A loop tryptophan, together with a strand tyrosine and a helix phenylalanine, gave the binding site its aromatic character. The target was a bacterial Activator of Hsp90 ATPase homologue 1/2-like C-terminal domain-containing protein.

Target sequence: MPKTIKQSVVLKGSPHQVYEMLMDEKIHAAFTGAGAKISRKKGGKFTAWDDYIEGTNLELVPDEKIVQKWRASDWPEGEYSEATFEMEKTKGGTKLTFTQTGMPDGNYADIKKGWVEFYWEPMEKFLGK

Starting 63-residue minibinder: NQKDFYELQLALMAVRSLIEAGAPRGDIEEAIEEVRRLAAENPDRRQAERFRERLDRVLRAAQ

The binder's first helix lay against those aromatics, Trp49, Tyr52 and Phe118, while arginines on its third helix faced the target's Asp50 and Asp51. All structures and binding changes came from computation on predicted interfaces, not from measurement.

## Round 1

Entry Q9R with L10V — predicted effect: strongly unfavorable for binding. In the parent sequence, the best design so far, these first-helix residues both touched target Phe118, with Gln9 also reaching Trp49 and Leu10 reaching Glu117. The variant could not be placed reliably. A charge among the aromatics may have been costly, but neither substitution was isolated.

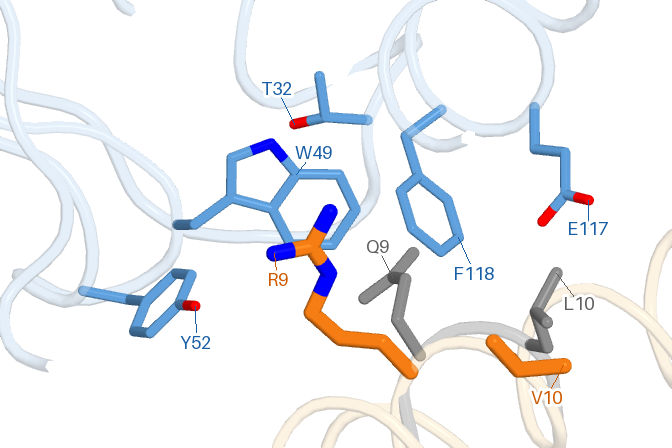
Q9R and L10V, with old side chains gray, new ones orange, and target Thr32, Trp49, Tyr52, Glu117 and Phe118 blue. Here and below, any dashes link polar atoms that lie close in one sampled model; some don't hold up in repeat predictions, and the text doesn't count them.

## Round 2

Against the target, the F5Q, R16Y variant was predicted to perform far worse than the parent sequence. Binder Phe5 had rested on target Trp49 and Tyr52, whereas Arg16 only grazed target residues 30–33. No dependable complex emerged, and losing the Phe5 ring seemed the likelier cause.

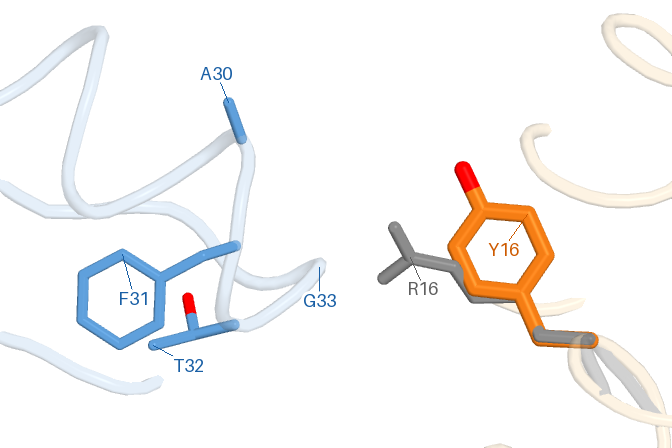
R16Y, overlaid on the earlier design's pose, near target Ala30, Phe31, Thr32 and Gly33.

## Round 3

L10A and R50N in the binder: likely a better binder than the parent sequence, by prediction. Ala10 gave up most of leucine's contact with target Glu117 and Phe118. On the third helix, Asn50 stayed against target Asp50 but lost the salt bridge to Asp51.

Binder Arg54 and Arg57 also let go of Asp50, and Arg54 gained a hydrogen bond to the target's Thr32 backbone. These changes, mostly losses, did not readily explain the improvement. Both substitutions were carried forward.

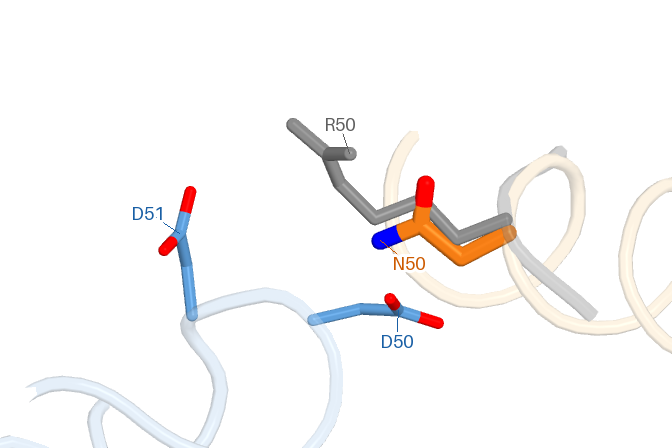
R50N beside target Asp50 and Asp51.

## Round 4

Here is what F5M and E20D did to this binder: they sharply lowered predicted affinity. The first removed the ring facing target Trp49 and Tyr52, and the second shortened the first-helix acid that paired with target Lys125. The variant's placement was uncertain, and either change could have been responsible.

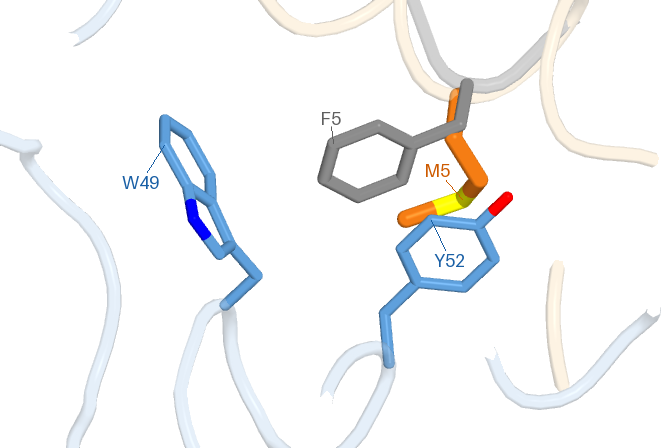
F5M with target Trp49 and Tyr52.

## Round 5

Entry R54Q with R57Q — computed effect: strongly unfavorable for binding. Binder Arg54 had hydrogen-bonded to the target backbone at Thr32 and Gly33 and leaned on Ala34, while Arg57 only brushed Gly33. No trustworthy arrangement was found. Glutamine, shorter and uncharged, perhaps could not replace arginine against that loop.

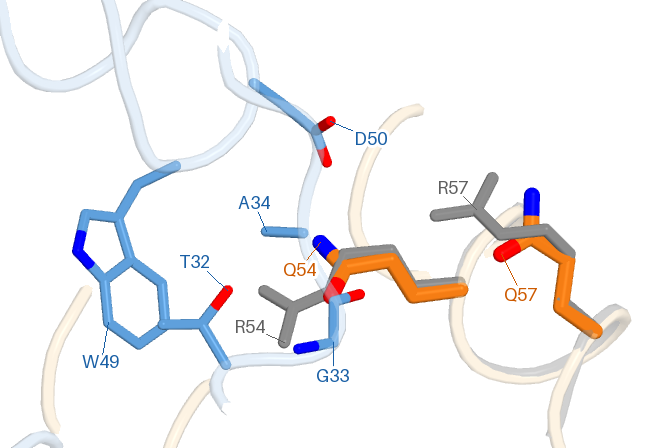
R54Q and R57Q, overlaid on the earlier design's pose, near target Thr32, Gly33, Ala34, Trp49 and Asp50.

## Round 6

Against the target, the N1M variant performed worse than the parent sequence in the model. The binder's terminal Asn1 had hardly engaged the target. Met1 made a backbone hydrogen bond to target Asp74, and binder Arg46 gained a salt bridge to Asp51. However, binder Gln2 lost its hydrogen bond and packing with target Asn107, which may have outweighed both gains.

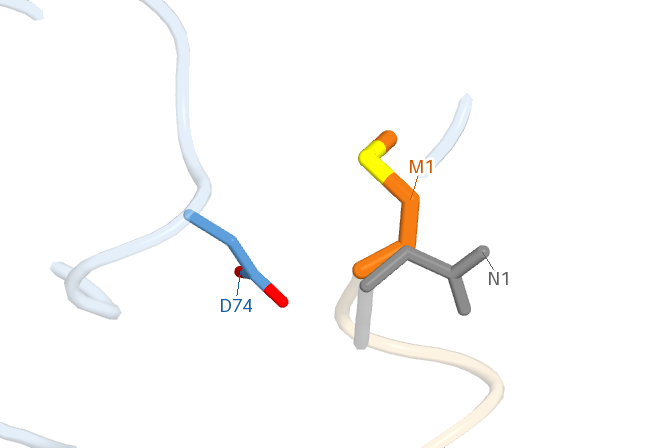
N1M beside target Asp74.

## Round 7

F5M alone in the binder: expected to be a far poorer binder than the parent sequence. Methionine still touched target Trp49 and Tyr52, but surrounding contacts shifted. Among them, binder Tyr6 traded target Ile111 for Trp49, and Arg54 lost its bond to target Thr32. Hydrophobic contact was apparently insufficient here, suggesting that the aromatic pair preferred a flat, rigid ring.

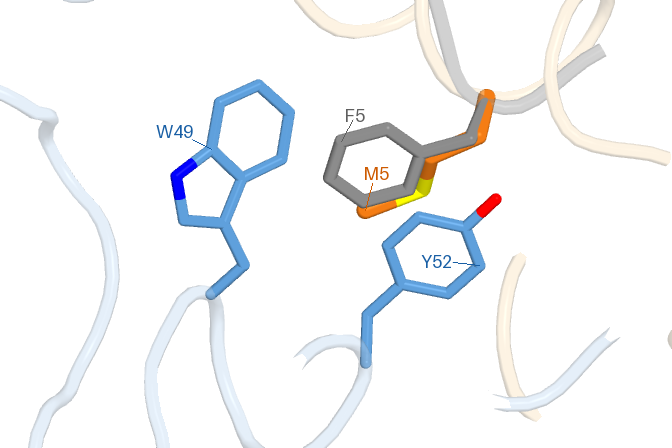
F5M against target Trp49 and Tyr52.

## Round 8

Together, N1M and Q2G raised this binder's predicted affinity. Gly2 surrendered glutamine's hydrogen bonds to target Trp75 and Asn107, but kept a backbone bond to Asp74 and added one to Tyr52. Met1 now lay against target Tyr52, Gly114 and Phe118, with a backbone bond to Asn107. Binder Tyr6 and Asn50 gained hydrogen bonds to target Glu117 and Asp50, respectively.

Since N1M alone had hurt, the small, flexible glycine plausibly let methionine reach the aromatics. Both substitutions joined the parent sequence.

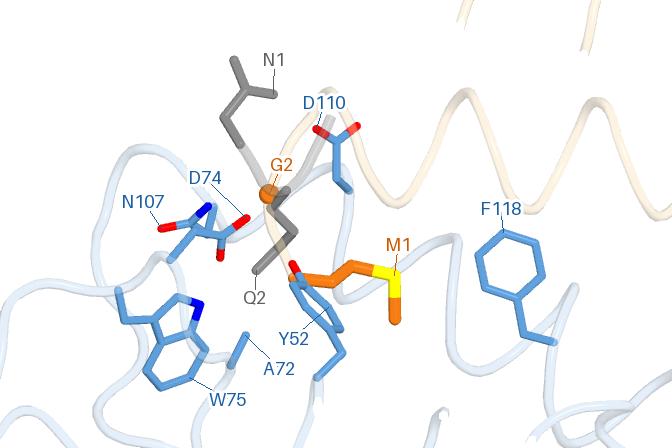
N1M and Q2G among target Tyr52, Asp74, Trp75, Asn107 and Phe118.

## Round 9

Entry F5E — predicted effect: strongly unfavorable for binding. The phenylalanine lying on target Trp49 and Tyr52 became a carboxylate, and the model found no convincing complex. Glutamate probably both sacrificed ring packing and resisted being withdrawn from water.

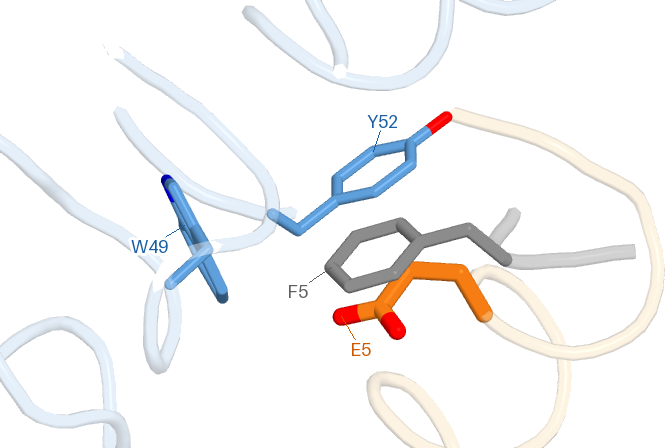
F5E with target Trp49 and Tyr52.

## Round 10

Against the target, the G2S, R54N variant was computed to perform far worse than the parent sequence. Ser2 still hydrogen-bonded to target Tyr52 and Asp74, although the backbone bond to Asp74 disappeared. Asn54 left target Gly33 and Ala34 and bonded to Asp50, which lost its hydrogen bond with binder Asn50. Either the lost glycine flexibility or the lost loop contact could have mattered.

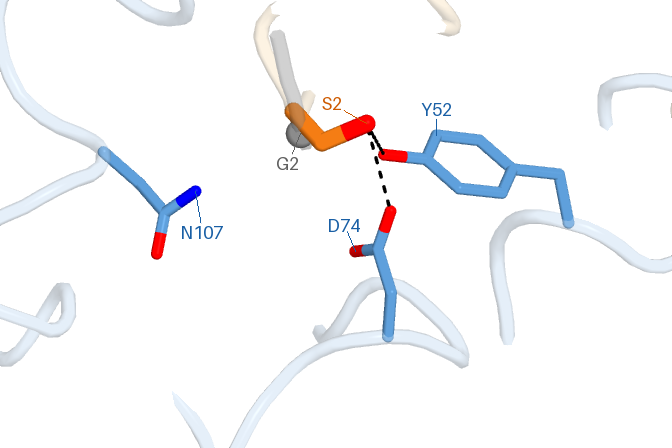
G2S near target Tyr52, Asp74 and Asn107.

## Round 11

F5L and R16Q in the binder: predicted to bind far more poorly than the parent sequence. The variant had no reliable binding geometry. Binder Arg16 had only skimmed target Ala30 and Gly33, so suspicion fell on branched leucine as a poor stand-in for the ring against Trp49 and Tyr52.

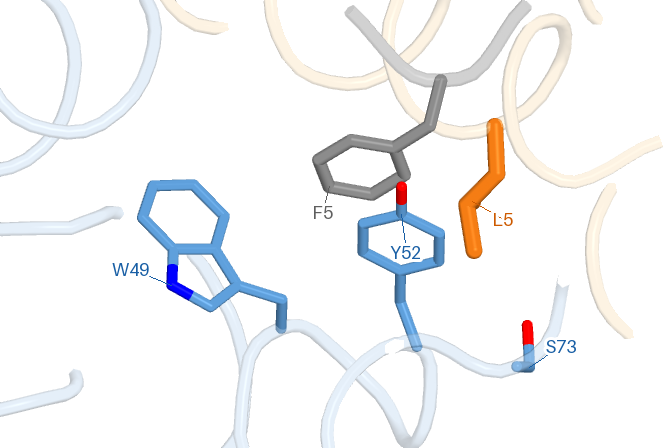
F5L with target Trp49, Tyr52 and Ser73.

## Round 12

Here is what K3R did to this binder: it raised modelled affinity. At the start of the first helix, Lys3 had scarcely reached target Asp110. Arg3 settled against it and formed a salt bridge. The broad guanidinium group suits a carboxylate, and that pairing apparently outweighed the nearby positive charge of target Lys113. K3R was kept.

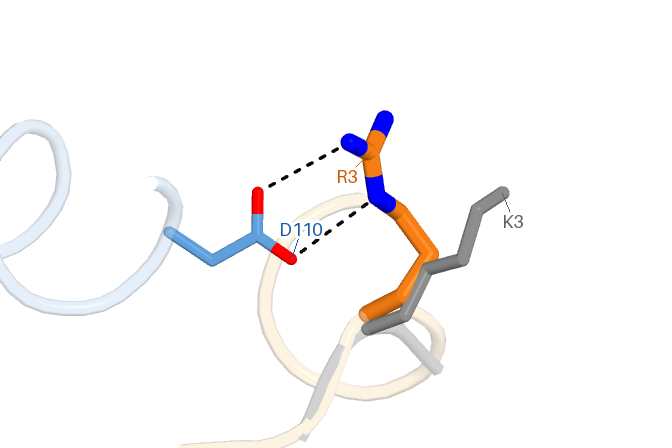
K3R beside target Asp110.

## Round 13

Entry A10T with R57H — predicted effect: roughly neutral for binding. In the current parent sequence, Ala10 rested on target Phe118 and Arg57 again paired with target Asp50. Thr10 made only glancing contact with Glu117 and Phe118, and His57 held no lasting contact. Neither original interaction therefore seemed essential, and the parent sequence stayed unchanged.

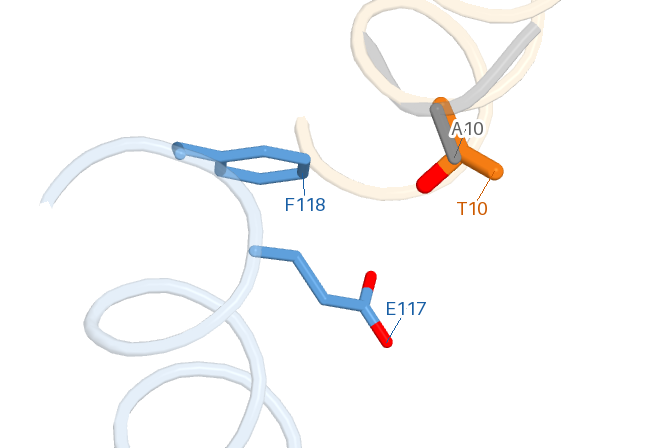
A10T near target Glu117 and Phe118.

## Round 14

Against the target, the Y6W, E20M variant was predicted to perform far worse than the parent sequence. Binder Tyr6 had fitted along the target helix at Asp110, Lys113, Gly114, Glu117 and Phe118, hydrogen-bonding to Glu117. Tryptophan added bulk and lacked the hydroxyl, while Met20 could not form the salt bridge to target Lys125. The complex was unresolved, and the two effects could not be separated.

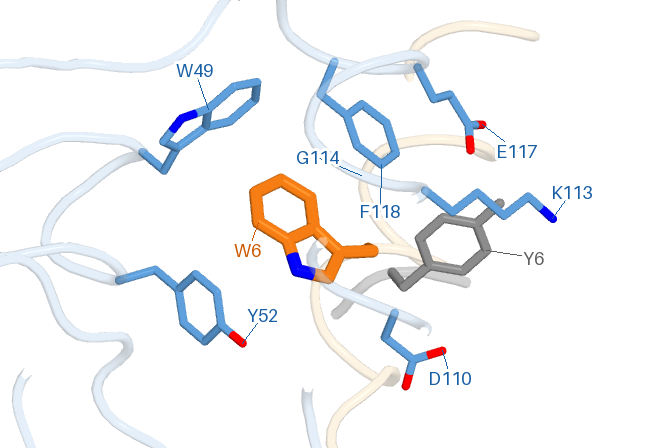
Y6W among target Trp49, Tyr52, Asp110, Lys113, Gly114, Glu117 and Phe118.

## Round 15

S17A and R54E in the binder: computed to be a much poorer binder than the parent sequence. Binder position 17 had no persistent target contact before or after. Glu54 lost arginine's hold on target Gly33 and Ala34 and put a negative charge near Asp50, whose hydrogen bond with binder Asn50 vanished. Repulsion and the lost loop contact were the probable causes.

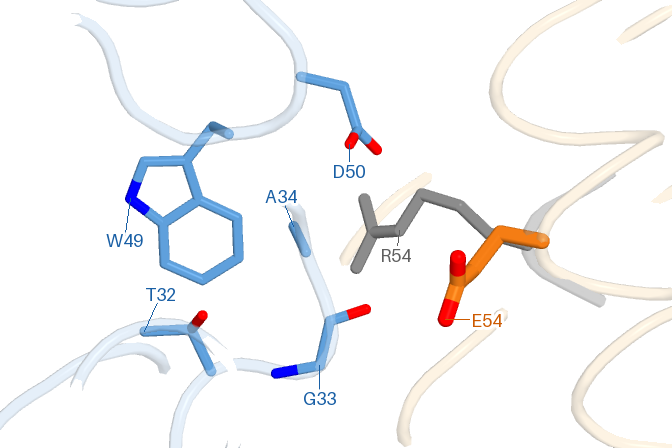
R54E near target Thr32, Gly33, Ala34, Trp49 and Asp50.

## Round 16

R46K left this binder's predicted affinity about unchanged. Neither side chain at this third-helix position steadily engaged the target, and the charge was conserved. The substitution was not retained.

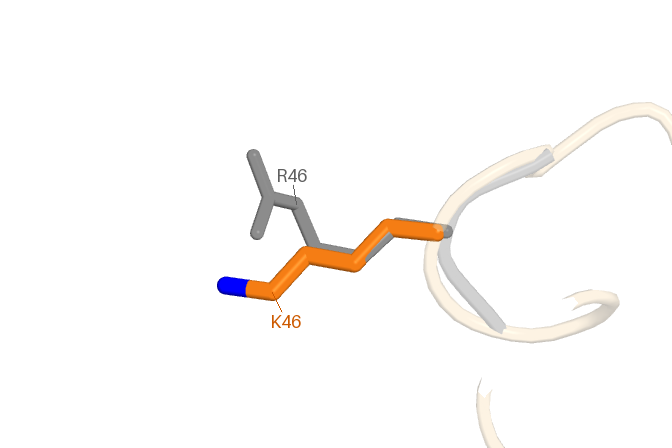
R46K, with no target residue close enough to be drawn.

## The resulting design

The best design came from round 12 and carried N1M, Q2G, K3R, L10A and R50N. It was predicted to bind far better than the start, with a confidently modelled interface.

Final sequence: MGRDFYELQAALMAVRSLIEAGAPRGDIEEAIEEVRRLAAENPDRRQAENFRERLDRVLRAAQ

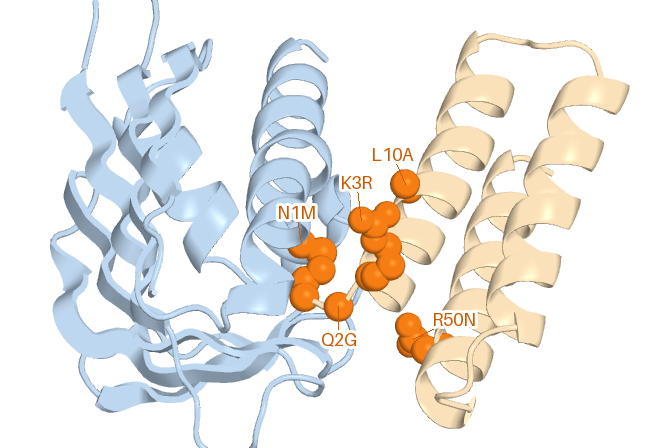
The final complex, with the target pale blue, the binder pale orange, and side chains that differ from the start as orange spheres.

## What this target wanted

The predictions favored a binder with Phe5 against target Trp49 and Tyr52, and Tyr6 along the target helix bearing Glu117 and Phe118. Binder Gln9 and Met13 also covered Phe118, and a small residue sufficed at position 10. At the binder's terminus, they favored hydrophobic Met1 when paired with Gly2, followed by Arg3 for target Asp110. Binder Arg54 at the target's Gly33–Ala34 loop and Glu20 opposite Lys125 appeared worth keeping, although these, like Tyr6 and Gln9, were changed only alongside other positions.

The clearest thing to avoid was a nonaromatic residue at binder position 5. Less directly, the predictions argued against a shorter or acidic side chain at 54, a positive charge at 9 and extra bulk at 6.